# Substitutions in a minibinder against a tail terminator

The target was a tail terminator from environmental samples, possibly a single domain of it.

Target sequence: MSRSGVLDRIDALLATVSDPAFTAIYRGEPLALGGTPALAFWMVGRTVDFLTLSDVSTTANFLIRAYFRVQTSADVRENLELDVWDAMVNIDTALRSDSDLAGNCTDTNIGTASAGYVELGGVAYRTVEIPYEVEIYGEVSIAP

Starting binder sequence: DSLYYIIPYATRRFIERLADLLRRLRRARSPEEAAQVLDDIAYLFERFEKKMPRFEERLRRRQ

Modelled complex:
């Protein structure tokens, strides 16, 4: 089980989502986007549970966020909400296809998707956010 | 052996997540919401069934 293997596999799963067709996947919270729709994922927290003095369970809490450009036309706004719905469903489906990230972790847990808005560099984006937990049993020292 | 503690821990986590999902099911306000929660329950069982044989295999290899 390796940290880079976890990130590589999440990236690969997200890359399988074809509707909407994402133009980029960022392995970190981006400060600006080169285009939309875009995906990003990053770790927002980490929990360590001690099972014994020497045995631990580690949970890496990721956030997965999809970004869509906000549009003012009513017809375009309706299509945007269908893209939001599709993203919620299809990202979830992709993540469910591999619950241990090709053996790079023990288990994963997909949280409840939510929709919102964020502003990056003065530009407003419609967003989908999915909490995503990656659980690794026996992880004591993973930072090189 | 760390597996002696890991299996009960994983079982407790499974029970906790199942209990949360069952509470969400009781609170579902539509057939669509209930169907989504049932899908989440099915997935939780699928994950548990995948995880436990891997722990058992690791235990056998240590012996």
């Amino acid at each position: 089980m390796s940290r880079s293997g976890v990130l590589d596999r999440i990236d690969a799963l997200l890359a399988t989502v074809s509707d909407p067709a994402f133009t980029a996947i960022y392995r970190g919270e981006p400060l600006a986007l080169g285009g939309t729709p875009a995906l990003a994922f990053w770790m927002v927290g980490r929990t360590v549970d001690f099972l014994t003095l020497s045995d631990v369970s580690t949970t890496a809490n990721f956030l997965i966020r999809a970004y869509f450009r906000v549009q003012t036309s009513a017809d375009v706004r309706e299509n945007l909400e269908l893209d939001v719905w599709d993203a919620m469903v299809n990202i979830d489906t992709a993540l469910r296809s591999d619950s241990d990230l090709a053996g790079n972790c023990t288990d994963t847990n997909i949280g409840t998707a939510s929709a919102g808005y964020v502003e990056l560099g003065g530009v407003a984006y419609r967003t989908v956010e999915i909490p995503y937990e990656v659980e690794i049993y026996g992880e004591v020292s993973i930072a090189p | 052996d760390s597996l002696y503690y890991i299996i009960p821990y994983a079982t407790r986590r499974f029970i906790e997540r199942l209990a949360d999902l069952l509470r969400r099911l009781r609170r579902a306000r539509s057939p669509e919401e209930a169907a989504q929660v049932l899908d989440d329950i099915a997935y939780l069982f699928e994950r548990f069934e995948k995880k436990m044989p891997r722990f058992e295999e690791r235990l056998r290899r240590r012996q």

All structures and binding outcomes here were predicted by computation rather than measured.

## Candidate 1: Y43F

In terms of predicted binding, Y43F was a step backward from the parent sequence, meaning the best design so far. Binder Y43, on helix 2, had rested against target R96, S99 and I110, whereas the variant could not be placed reliably. Phenylalanine lacks only the hydroxyl, which suggested that this group mattered. The starting design remained the parent sequence.

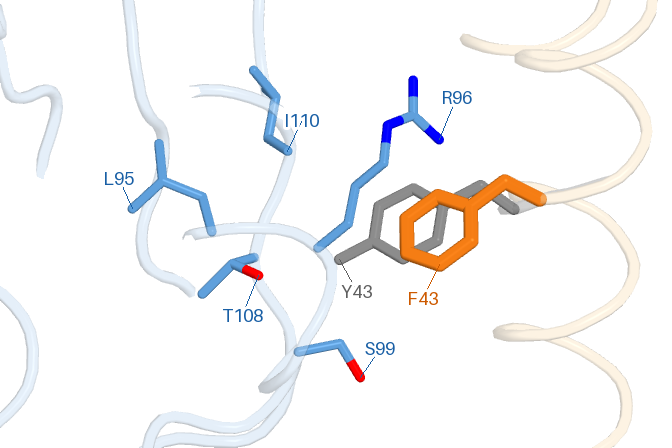
Y43F near target R96, S99 and I110, with the old side chain gray, the new one orange and target residues blue. These views use one predicted model apiece and draw its polar contacts as dashes; only those that persist from model to model count as bonds in the text.

## Candidate 2: Y43Q

Predicted affinity following Y43Q turned out lower, and the binder's position became uncertain. Glutamine offers hydrogen bonds but no ring to lay against target R96. Together with Y43F, this implied that neither polarity nor a ring alone could replace tyrosine.

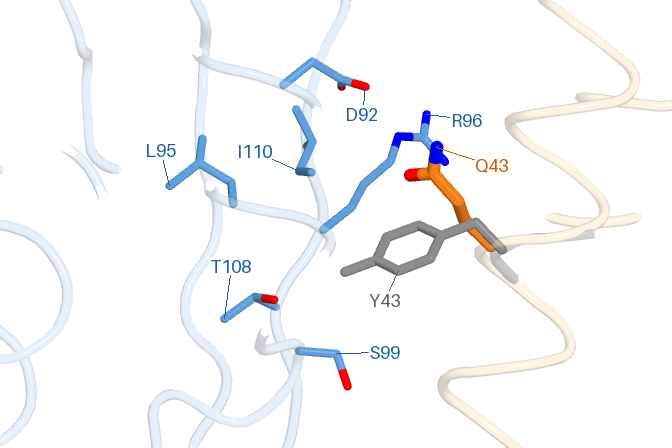
Y43Q, overlaid on the parent pose, near target R96, S99 and I110.

## Candidate 3: Y9Q/R54K

The predicted effect of Y9Q/R54K was weaker binding, with no dependable placement. Binder Y9, on helix 1, had hydrogen-bonded to target D49 and touched L51, S57 and Y137. Binder R54, on helix 2, had engaged target D100 and the C105 backbone. Losing either the ring or arginine's branched hydrogen-bonding group could have been responsible.

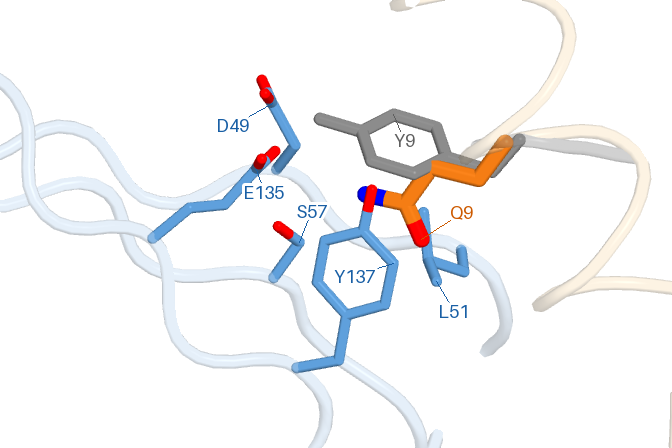
Y9Q, overlaid on the parent pose, near target D49, L51, S57 and Y137.

## Candidate 4: R47H/K51M

R47H/K51M was a setback for modelled binding and left the complex poorly defined. Both original helix 2 residues had formed salt bridges with target D107. Methionine is neutral and histidine mostly so, which may have left that acid without a partner.

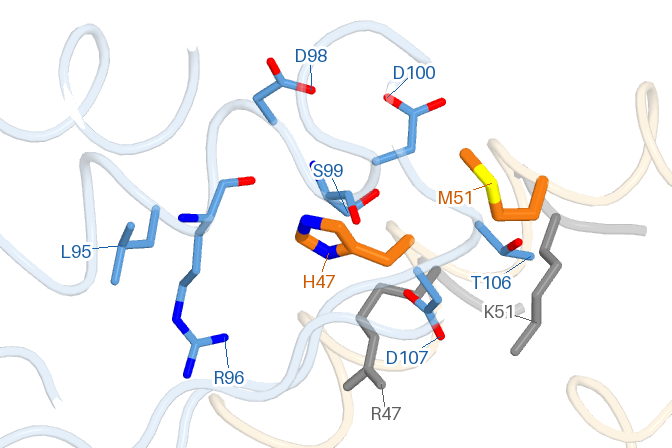
R47H/K51M, overlaid on the parent pose, near target S99, T106 and D107.

## Candidate 5: S2H/K50H

Computed affinity following S2H/K50H was about unchanged. Binder H2 touched target D55 as serine had, while H50 only grazed target D100, formerly K50's salt-bridge partner. That bridge seemed dispensable here, although contacts also shifted elsewhere. Neither substitution was kept.

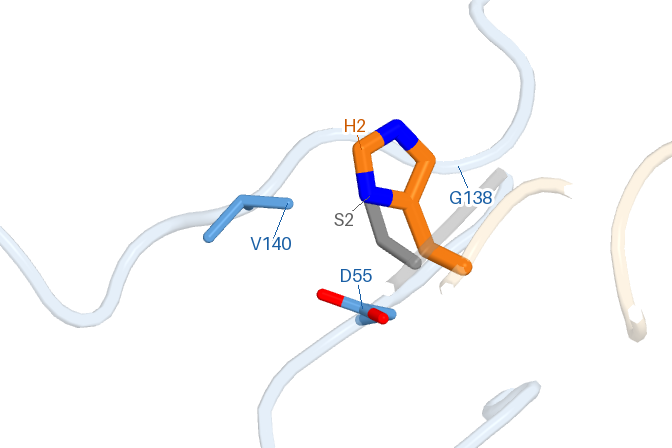
S2H near target D55, G138 and V140.

## Candidate 6: R17N/R47N

R17N/R47N was expected to weaken binding, and no reliable arrangement emerged. Binder R17 and R47 had paired with target E133 and D107, respectively, and both had contacted N109. Short, neutral asparagines probably supplied neither the reach nor the charge for this acidic surface.

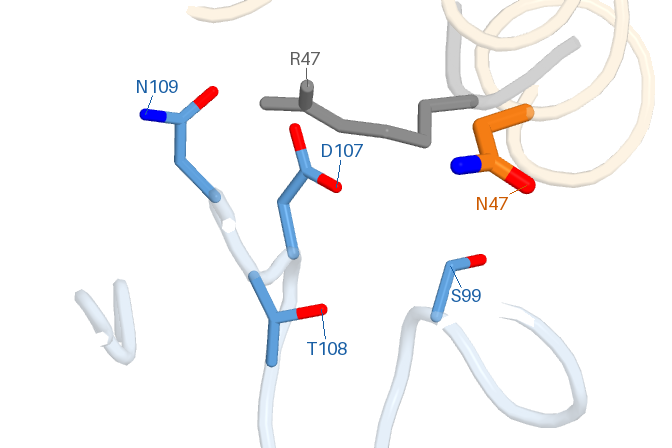
R47N, overlaid on the parent pose, near target D107, T108 and N109.

## Candidate 7: S2R/I6Y

In terms of predicted binding, S2R/I6Y was neither a gain nor a loss. Binder position 2 exchanged contact with target D55 for a salt bridge to E139. Binder Y6 kept isoleucine's contacts with target L51 and Y137 and added hydrogen bonds to the V56 and G138 backbones, while binder R54 lost its bond to target C105. The new contacts brought no evident net benefit, and the pair was dropped.

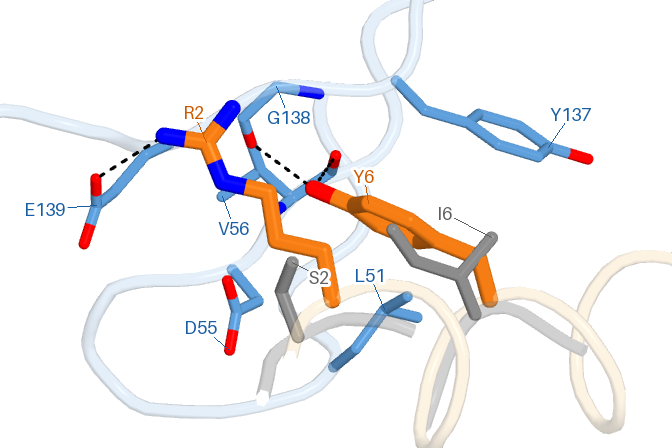
S2R/I6Y near target L51, V56, Y137, G138 and E139.

## Candidate 8: I6N/K51T

Modelled affinity following I6N/K51T came out lower, with the binder's placement in doubt. Binder I6 had lain against target L51 and Y137, and K51 against target T106 and D107. Asparagine may have suited the first, hydrophobic patch poorly, while threonine gave up both length and the D107 salt bridge.

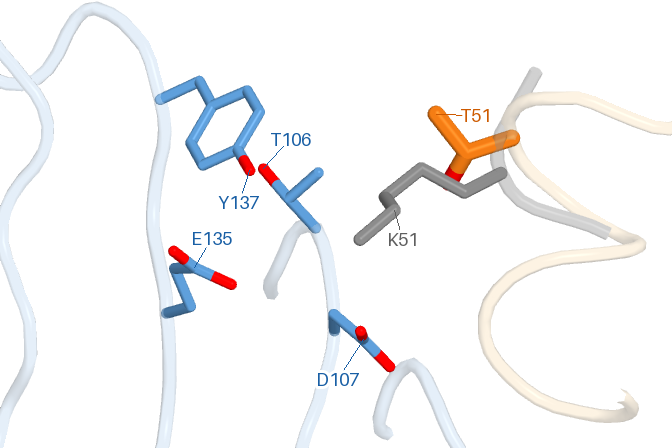
K51T, overlaid on the parent pose, near target T106 and D107.

## Candidate 9: Y5L/A10V

The computed effect of Y5L/A10V was weaker binding, without a trustworthy pose. On helix 1, binder Y5 had touched target T52, and A10 had sat against target Y137. Leucine may have covered less surface, or branched valine may have crowded Y137.

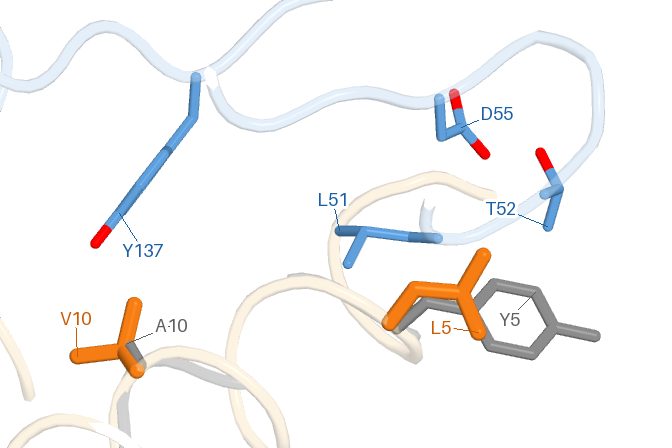
Y5L/A10V near target L51, T52 and Y137.

## Candidate 10: Y5T/Y43H

For predicted binding, Y5T/Y43H was a step backward, and the docking was uncertain. Smaller side chains replaced the binder tyrosines that had met target T52 and R96. This fitted a preference for tyrosine at position 43, though Y5T could also have contributed.

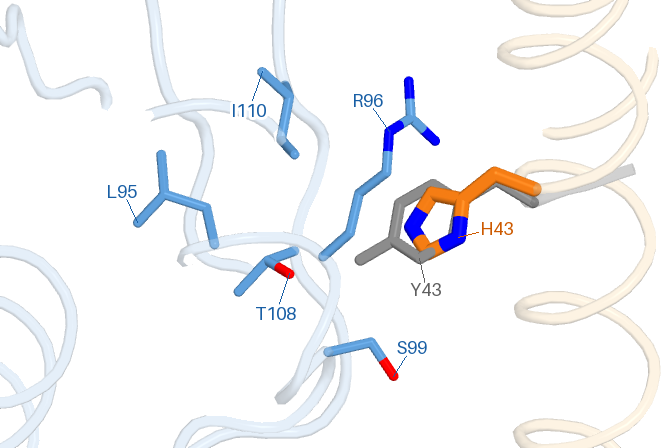
Y43H near target R96, S99 and I110.

## Candidate 11: S2R/I6G

Expected affinity following S2R/I6G stayed about the same, and the pair was not kept. Binder R2 found no lasting partner. G6 gave up isoleucine's packing, but its backbone hydrogen-bonded to target Y137, which gained contact with binder R58 and lost it with A10. Such rearrangement may have offset the missing side chain.

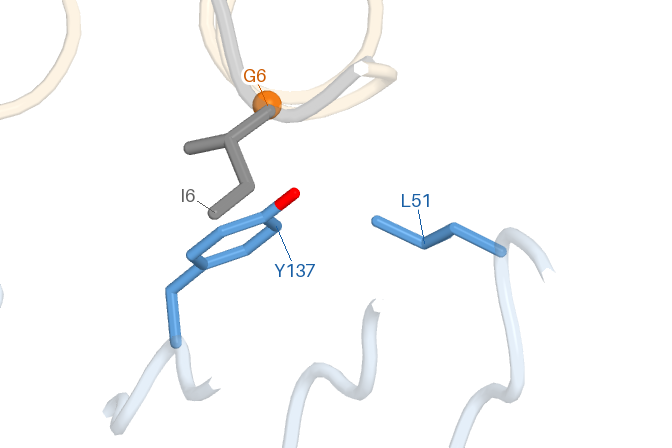
I6G near target L51 and Y137.

## Candidate 12: R47K

The predicted effect of R47K was stronger binding. Lysine preserved the salt bridge to target D107 and the hydrogen bonds to N109 and the T108 backbone, and added contact with S99. Binder Y43 left target S99 and I110 and hydrogen-bonded to the R96 backbone. A slimmer cation apparently fitted better while keeping the polar network. This candidate became the parent sequence.

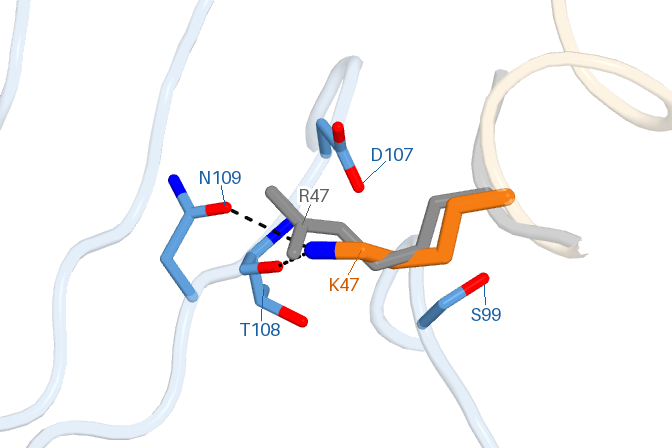
R47K near target S99, D107, T108 and N109.

## Candidate 13: R17K/P53G

In terms of modelled binding, R17K/P53G was an improvement over the parent sequence. Binder R17 had bridged to target E133 and E135 and touched N109; lysine kept the E135 bridge and hydrogen-bonded to N109. Binder position 53 had no persistent target contact before or after, but removing proline may have relaxed helix 2. Either substitution could explain the gain, and both were carried forward.

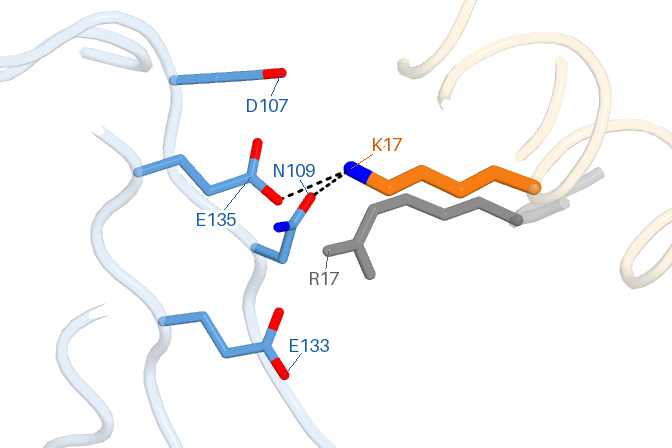
R17K near target D107, N109, E133 and E135.

## Candidate 14: Y9Q/Y43W

Predicted affinity following Y9Q/Y43W turned out lower. Binder Q9 hydrogen-bonded to target D49 and S57 but lost the ring's packing against L51 and Y137. Binder W43 spread over target R96, S99 and I110 but lost the bond to the R96 backbone. Each replacement thus did only part of tyrosine's job, a plausible reason for the decline.

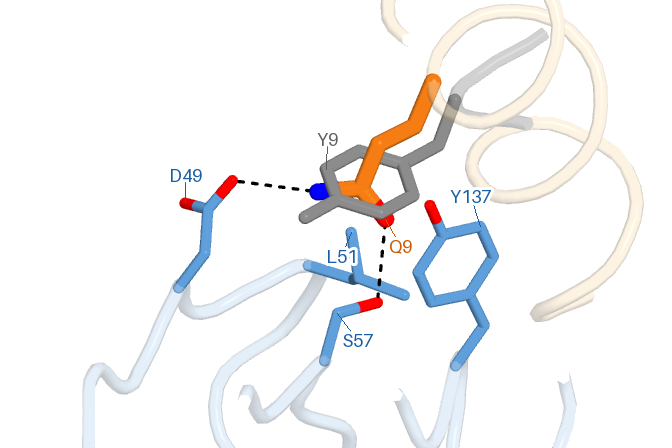
Y9Q near target D49, L51, S57 and Y137.

## Candidate 15: E46R

E46R was predicted to make binding neither stronger nor weaker. Neither side chain at this helix 2 position engaged the target consistently, which probably explained why charge reversal mattered so little. Binder Y43 lost its bond to the target R96 backbone without apparent cost. E46R was not retained.

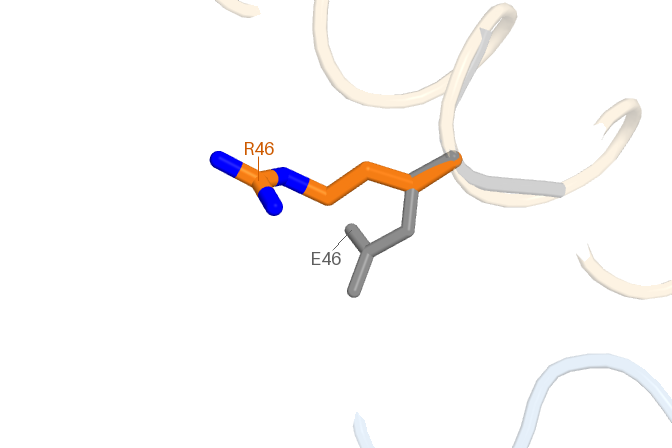
E46R, with no target residue close enough to be drawn.

## Candidate 16: K47R/R54F

In terms of computed binding, K47R/R54F was a large step backward, leaving no credible pose. It undid the favorable lysine beside target D107 and removed binder R54's links to target D100 and the C105 backbone. Phenylalanine can form neither link and probably added to the loss, though it was never tried alone.

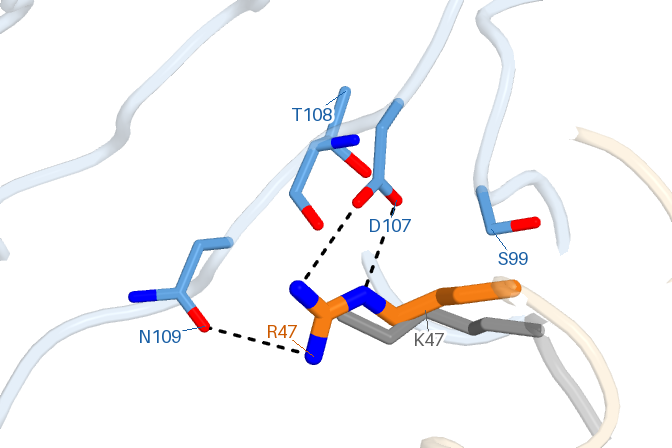
K47R near target S99, D107, T108 and N109.

## Candidate 17: S2R/K51I

Modelled affinity following S2R/K51I turned out higher. Where binder S2 had only brushed the target, arginine formed a salt bridge to D55 and a hydrogen bond to the G138 backbone. Binder I51 stayed against target T106 and D107 without lysine's salt bridge, while binder K17 gained a bridge to D107, perhaps making charge at position 51 unnecessary. Both substitutions entered the parent sequence, their separate contributions unresolved.

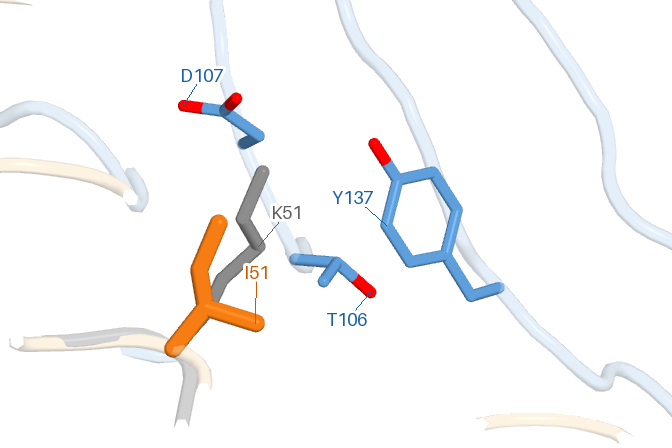
K51I near target T106, D107 and Y137.

## Candidate 18: R2S/I6Y

The expected effect of R2S/I6Y was weaker binding. Binder S2 offered only a hydrogen bond to target D55 in place of arginine's salt bridge and backbone bond. Binder Y6 again reached the target V56 and G138 backbones, while binder R13 lost contact with target Y137. The tyrosine may have failed to compensate for losing arginine, and the pair was discarded.

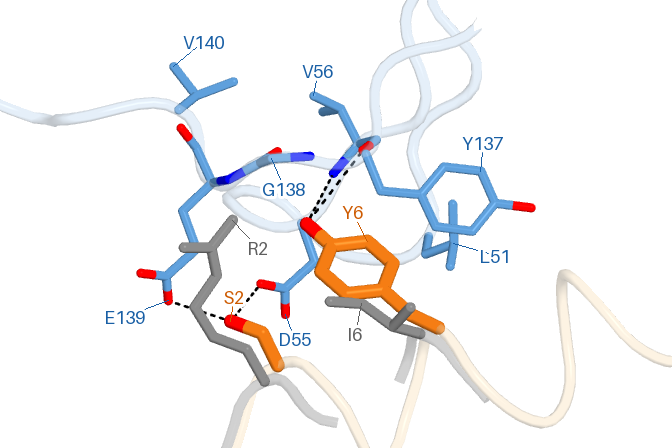
R2S/I6Y near target D55, V56, Y137 and G138.

## The final design

Candidate 17, carrying S2R/R17K/R47K/K51I/P53G, was the best overall. It was predicted to bind far better than the starting design, with a confidently modelled interface.

Final binder sequence: DRLYYIIPYATRRFIEKLADLLRRLRRARSPEEAAQVLDDIAYLFEKFEKIMGRFEERLRRRQ

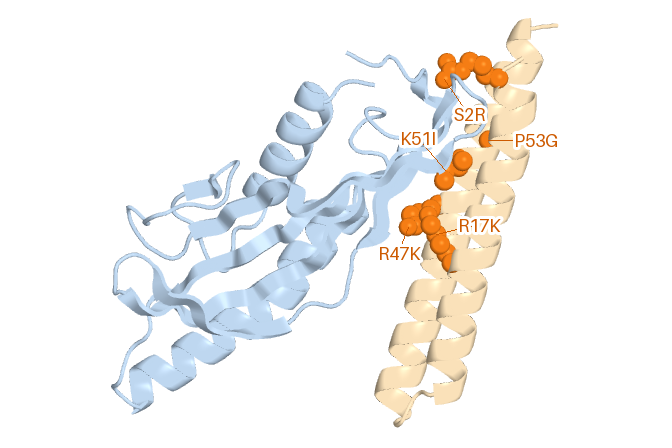
The final complex, with the target pale blue, the binder pale orange and side chains differing from the start as orange spheres.

## What this target wants from a binder

On binder helix 1, the predictions favored Y9, whose side chain both covered target L51 and Y137 and hydrogen-bonded to D49. Binder Y5, I6 and the small A10 completed this patch, although position 6 tolerated tyrosine or glycine when introduced with S2R. On helix 2, tyrosine was preferred at position 43, against target R96, which also paired with binder D40.

Elsewhere, the predictions favored cations facing the target's acids: binder R2 at D55, R13 and K17 at E135, K17 and K47 at D107, and K50 and R54 at D100. Lysine over arginine at position 47 was the only gain isolated to one substitution. Hydrophobic I51 and the removal of P53 each belonged to a favorable pair.

The predictions argued against replacing binder Y43 and, on the evidence of paired substitutions, against removing the Y9 ring, neutralizing position 47 or replacing R54. Additional hydrogen bonds did not by themselves ensure better predicted binding.